# Reading a minibinder interface on FabZ

The target is FabZ from Nocardia, the 3-hydroxyacyl-[acyl-carrier-protein] dehydratase of fatty acid synthesis. Its site combines an exposed strand, a helix and nearby loops.

Target sequence: MTTPIELLPHRWPLLLLDRVAQVRPGENLHGYLRIKADDPWYADEFPCYLILESWLQAAGVLARWGSDDPDAALLVGRLHDVRLIRPAFAGETVVHRVDIVKAAAGAAICAGVSTVAGEPILQIGQAVVSLRGGTR

Starting 90-residue minibinder: KKFREIRIDIEVYNVDPVINFTLLILYALPLAMAEIDKGDEKNIELIRELARDHHFDFSDFKFKITIRTPDGTVRVHLDKGRIRFERDER

In silico complex, binder last:
């Protein structure tokens, strides 16, 4: 059994996703990241650009979940209409929502939001993620 | 510090897919934010150290980032390892 997080090439300290849930393959998922004061990235806040990276990691899990090739490399080709609303703080849980808007073989257009306690802190209008075939 | 809503458009052109997903976003975006806000130098240095430790070479990447803030628009271009900033001041 493969856990969703093991589908990513990221490792500590660059792995910024605790778990995924409510996975609908080819459609959407939720990703979770709890913000801790002792994270290497945390000083007075968890920065907006790392929240974006965390969301992209959740999008990568969703994109890879529908893939025939689990070794395919993940690529981000375009981000559009990204709104960095505010950072997150220790004790908060960031919840990512990632939706596939359109998919073709090897590529997905995703959109979504990240929230804390139901309030948006990040919005993504379009993220184009693609898979490049891996070596078996 | 007061947080301001920032809107970002990123278009990425690359030649090495293994490195693209993590280091481009973690490197290119923080450098652009540092140019705008000057606020996160510890994490920027950590990102640079990680890029060096993984021997990441930006010379093969091209990207364009457009960042729209209440104070104006900044465009960031990476080409052949050089980052160039263009500001639309008001």
């Amino acid at each position: 059994m493969t856990t969703p997080i093991e589908l990513l090439p990221h490792r500590w300290p660059l792995l910024l996703l605790d778990r995924v849930a409510q996975v609908r393959p080819g459609e959407n998922l939720h990703g979770y990241l709890r913000i801790k004061a002792d994270d290497p990235w945390y000083a007075d806040e968890f920065p907006c650009y790392l929240i974006l990276e965390s969301w992209l990691q959740a999008a990568g899990v969703l994109a890879r979940w529908g893939s025939d090739d689990p070794d395919a490399a993940l690529l981000v080709g375009r981000l559009h209409d990204v709104r960095l609303i505010r950072p997150a703080f220790a004790g908060e849980t960031v919840v990512h929502r990632v939706d596939i808007v359109k998919a073709a073989a090897g590529a997905a257009i995703c959109a979504g939001v990240s929230t804390v306690a139901g309030e948006p802190i990040l919005q993504i209008g379009q993220a184009v993620v693609s898979l490049r075939g891996g070596t078996r | 510090k007061k947080f301001r809503e920032i809107r970002i458009d990123i278009e990425v052109y690359n030649v090495d897919p293994v490195i693209n997903f993590t280091l481009l976003i973690l490197y290119a975006l923080p450098l652009a934010m540092a140019e705008i806000d000057k606020g996160d130098e510890k994490n920027i240095e950590l990102i640079r150290e990680l890029a060096r430790d993984h021997h990441f070479d930006f010379s093969d990447f091209k990207f364009k980032i457009t960042i729209r803030t209440p104070d104006g628009t900044v465009r960031v271009h990476l080409d052949k390892g050089r980052i160039r900033f263009e500001r639309d001041e008001r």

All structures and binding outcomes here are computed, and none comes from an experiment. Each mutant changes the binder and is compared with the baseline, the best design so far.

## The strand and its neighboring helices

What does I10->F + K42->E + L46->V do? Binder I10 pairs backbones with target L79, while K42 and L46 meet target P40 and W41, respectively. Computed binding goes down. The mutant cannot be placed reliably, so the cause stays open.

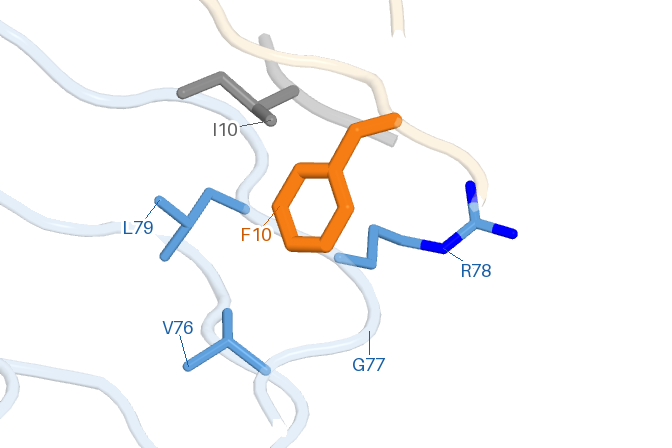
I10->F laid onto the earlier pose near target V76, G77, R78 and L79, with the old side chain gray, the new one orange and target residues blue. Here and below, any dashes link polar atoms that lie close in one sampled model; a bond that most other predictions lack is treated as absent in the text.

How does I6->V + I8->L + L50->N fare? Binder I6 and I8 pair with target L84 and V82, and L50 rests against target L14 and W41. Predicted binding holds about level. N50 makes little contact, but V6 and L8 keep the backbone pairing and both touch target L84, suggesting that similar aliphatic side chains are interchangeable here.

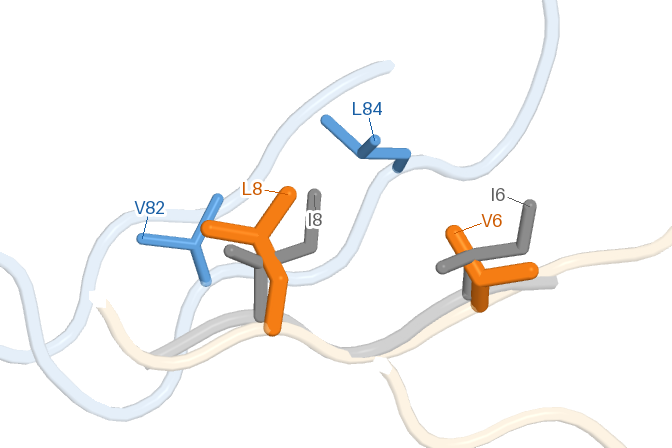
I8->L and I6->V beside target V82 and L84.

What follows from E11->I + L29->E? Binder E11 grazes target G77 and R78, and L29 lies against target Y49. The mutant is predicted to bind more weakly. Its pose is uncertain, though a carboxylate may be a poor substitute for leucine against an aromatic ring.

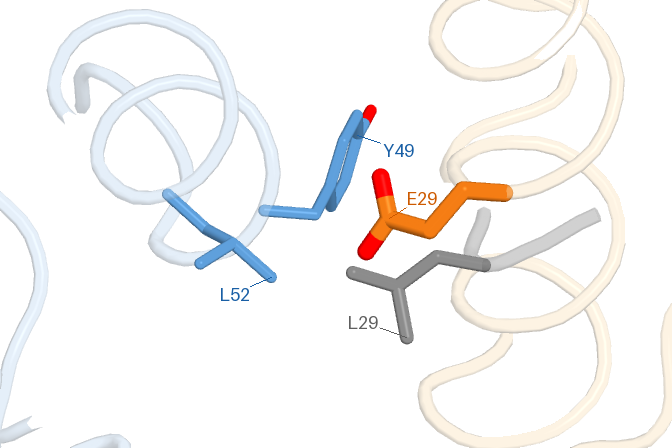
L29->E beside target Y49 and L52.

## Helix 1 and the strand edge

What is the effect of F3->N + F21->Y? Binder F3 touches target P87 and F89, while F21 sits among target H10, L56, Q57, L74 and V76. Computed binding barely moves. N3 only brushes target I85, whereas Y21 keeps the ring's contacts and adds a backbone hydrogen bond to target L74. The changes may offset each other, or both may matter little.

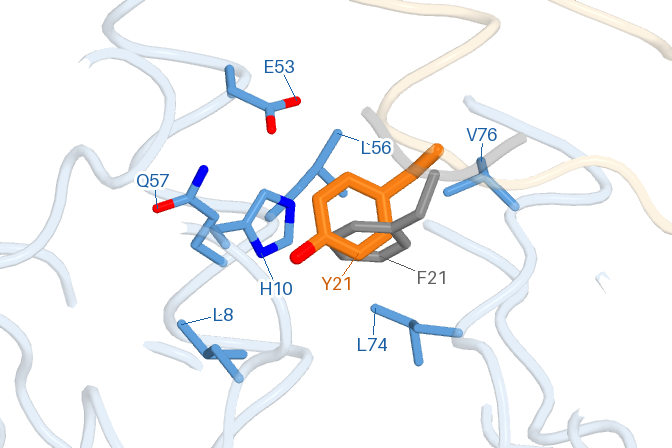
F21->Y among target H10, L56, Q57, L74 and V76.

How about L26->F + D40->E? Binder L26 contacts target L14, L50 and E53, and D40 hydrogen-bonds to target Y49. Predicted stability is about the same. F26 additionally reaches target L16 and W41. E40 keeps the hydrogen bond but approaches target E45, where repulsion could cancel any gain.

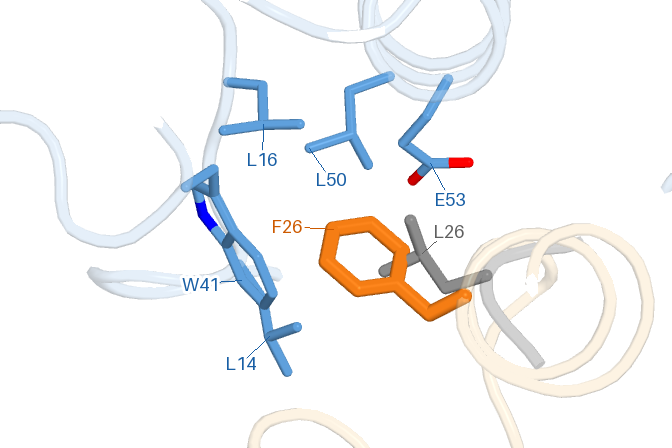
L26->F among target L14, L16, W41, L50 and E53.

What happens with F3->M + I8->F + D9->Y? Binder F3 meets target P87 and F89, I8 touches target L84, and D9 hydrogen-bonds to target H80 and D81. Computed binding goes down sharply, and no dependable pose emerges. Adjacent aromatic rings might crowd the strand pairing.

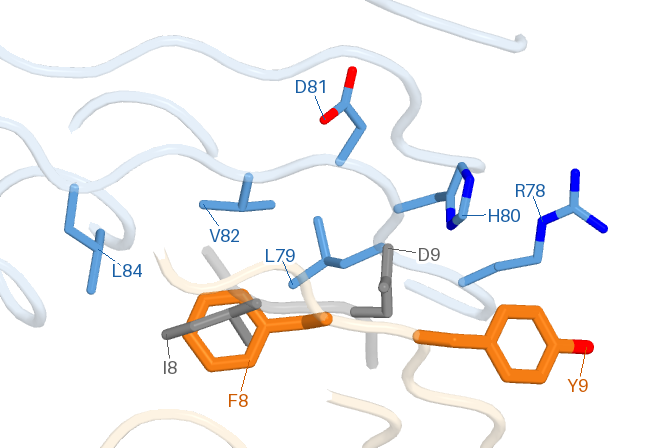
I8->F and D9->Y along target R78 through V82 and L84.

What does F21->Y + T22->R + L46->I bring? Binder F21 occupies the patch around target L56, T22 hydrogen-bonds to target H10, and L46 touches target W41. Predicted binding is essentially unchanged. The pose shifts, Y21 retains only target L74 and V76, and I46 loses steady contact. R22 forms a salt bridge with target E53, which may compensate.

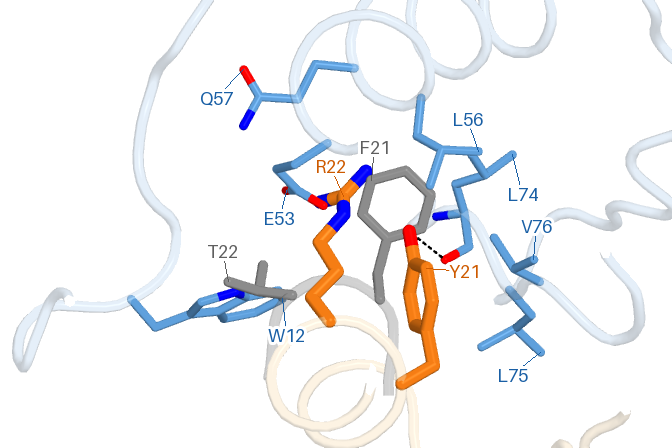
F21->Y and T22->R near target E53, L56, L74 and V76.

## The amino terminus and the helical face

Does R4->Y matter? Binder R4 only skims target L84 and I85. This mutation is predicted to stabilize the complex, and it joins the baseline. Y4 touches those residues just as lightly, while binder K1 gains a salt bridge with target E45. The local contacts do not explain the gain, so the effect may be indirect.

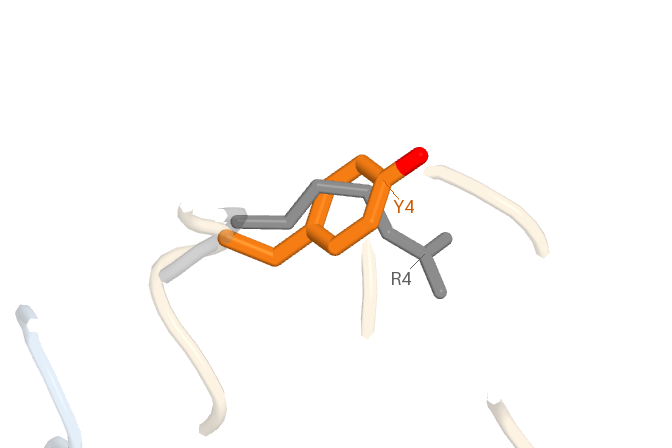
R4->Y, with no target residue close enough to draw.

What comes of I8->E + L29->G + K42->R? Binder I8 lies against target L84, L29 against target Y49, and K42 now grazes target P40 and Y42. The mutant is predicted to bind far more weakly and has no trustworthy pose. Plausibly, glutamate puts charge on a nonpolar surface while glycine removes packing and loosens the helix.

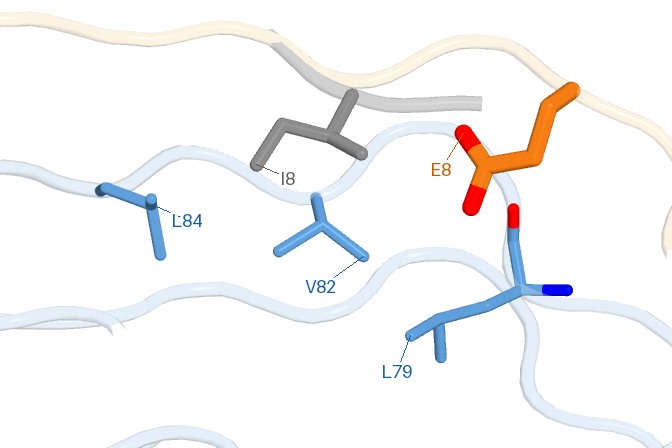
I8->E laid onto the earlier pose near target L79, V82 and L84.

How does K2->P + V18->T + I25->R compare? Binder K2 and V18 lack steady contacts, and I25 touches target V76. Computed binding goes up, and all three mutations are carried forward.

R25 forms a salt bridge with target E53, lies along target L56 and hydrogen-bonds to the target V76 backbone. T18 meets target P9 and bonds to the target L74 backbone, while P2 makes only light contact. Binder I19 and T22 also gain contacts with target H10. Polar groups finding partners beside nonpolar packing probably help, though no mutation is isolated.

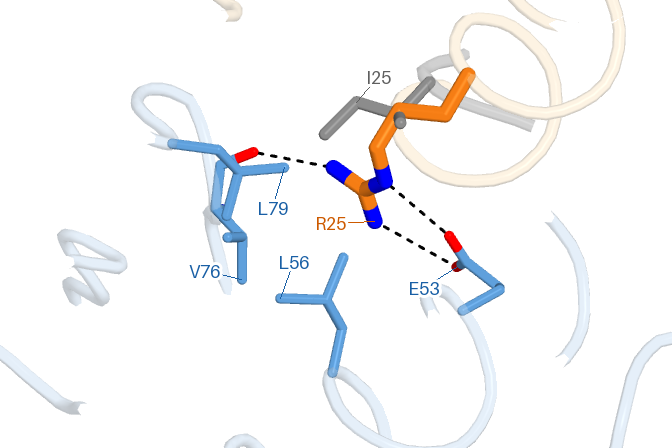
I25->R among target E53, L56, V76 and L79.

## Around target H10

What does T22->S + K42->Y change? Binder T22 now both touches and hydrogen-bonds to target H10 and E53, and K42 bonds to the target P40 backbone. The pair is predicted to destabilize the complex greatly. S22 keeps the hydrogen bonds but loses the packing, Y42 has no steady partner, and binder D40 loses its bond to target Y49. Threonine's methyl group, lysine's donor or both may matter.

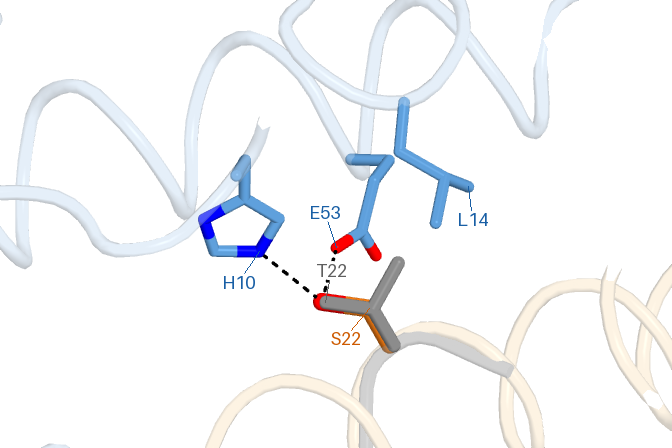
T22->S beside target H10, L14 and E53.

And T18->I + T22->D? Binder T18 bonds to the target L74 backbone, and T22 to target H10 and E53. Computed binding goes down steeply. I18 loses steady contact, D22 merely rests against target H10, and binder I19 and R25 lose contacts too. Isoleucine has no hydroxyl to offer, and aspartate may be repelled by target E53.

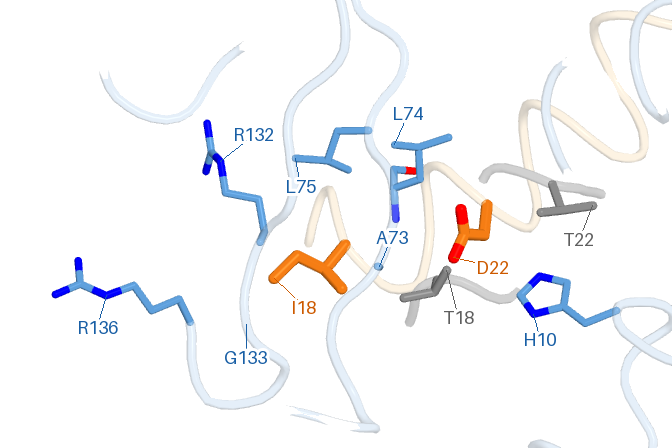
T22->D and T18->I, with the old binder laid onto the new pose, near target H10, A73, L74 and L75.

Where does K1->M + I19->Y lead? Binder K1 forms a salt bridge with target E45, and I19 nestles against target P9 and H10. Weaker binding is predicted. M1 reaches target F89, but Y19 finds no lasting contact and binder T18 loses its hold. The larger ring may unseat this end of the helix, and the lost salt bridge may contribute.

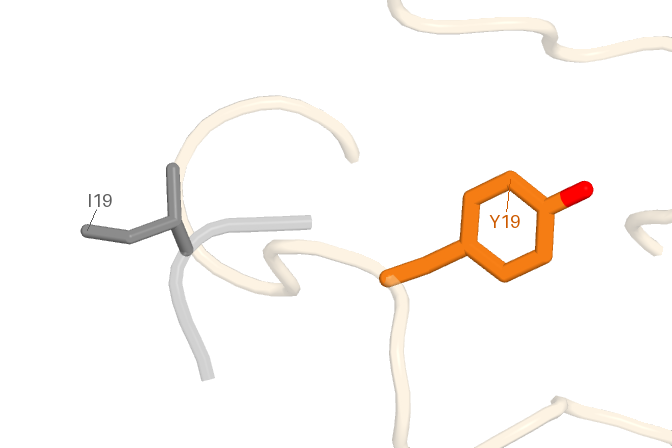
I19->Y, with the old binder laid onto the new pose and no target residue close enough to draw.

What results from T22->A + D40->L? Binder T22 hydrogen-bonds to target H10 and E53, and D40 to target Y49. Computed binding goes down a long way. A22 hardly reaches target H10, L40 touches target Y49 without bonding, and binder T18 again disengages. Losing polar anchors in both places is a likely reason.

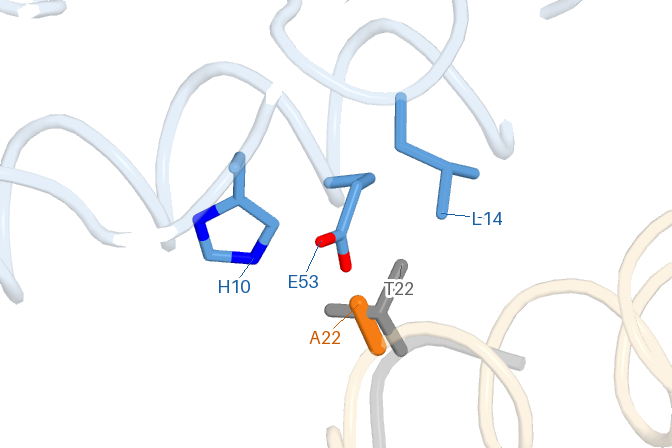
T22->A beside target H10, L14 and E53.

## Along target L75 to H80

Does R7->K make a difference? Binder R7 lies against target H80. The mutation is predicted to destabilize the complex. K7 keeps both the charge and the contact, so the contacts offer no explanation, although arginine's flat guanidinium may suit the histidine ring better.

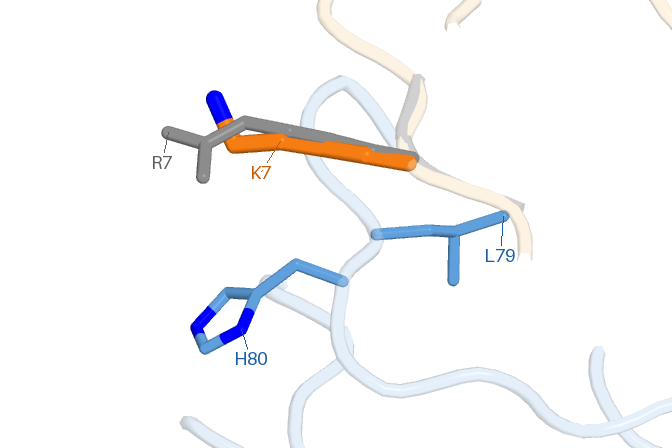
R7->K beside target L79 and H80.

What does F21->Q + L46->M do? Binder F21 now lies over target L75, V76 and G77, and L46 against target P40 and W41. The mutant is predicted to bind more tightly and becomes the baseline. Q21 still touches target L75 and hydrogen-bonds to the target V76 backbone, a bond binder R25 gives up. M46 keeps leucine's contacts. An amide may suit this exposed backbone better than a ring, but methionine could share the credit.

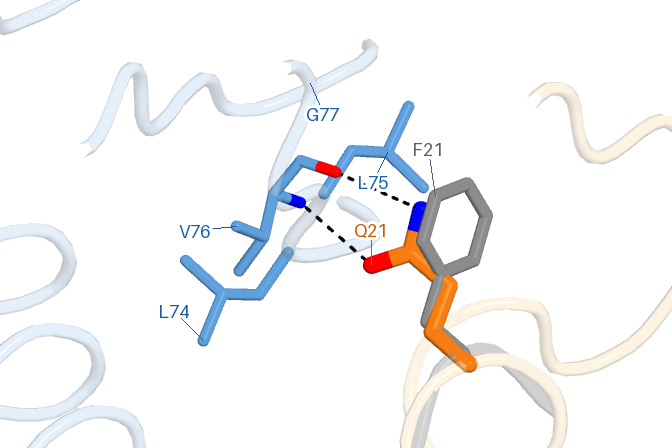
F21->Q beside target L74, L75, V76 and G77.

## The whole interface

The best design carries K2->P + R4->Y + V18->T + F21->Q + I25->R + L46->M. It is predicted to bind far more tightly than the start, with a confidently modelled interface.

Final sequence: KPFYEIRIDIEVYNVDPTINQTLLRLYALPLAMAEIDKGDEKNIEMIRELARDHHFDFSDFKFKITIRTPDGTVRVHLDKGRIRFERDER

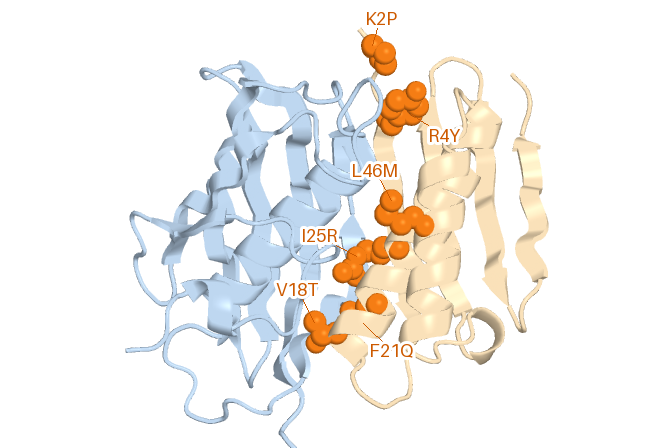
The final complex, with the target pale blue, the binder pale orange and side chains that differ from the start as orange spheres.

The predictions favor a strand paired along the target's edge. In the final model its register has shifted, so binder Y4, I6 and I8 pair with target L84, V82 and L79. Tyrosine is preferred to arginine at binder position 4, and arginine to lysine at 7.

On helix 1, they favor polar side chains that also pack: binder T18 at target L74, Q21 at target L75 and V76, T22 between target H10 and E53, and R25 at target E53. Nonpolar contacts surround these, with binder I19 at target P9, L29 at target Y49, and M46 and I47 at target W41. Binder D40 and K42 add hydrogen bonds to target Y49 and P40.

The predictions disfavor mutants with aromatic rings at binder positions 8 to 10 or 19, glutamate at 8 or 29, glycine at 29, serine, alanine or aspartate at 22, or a replacement for K42. These mutations all came in combinations, so each warning is tentative.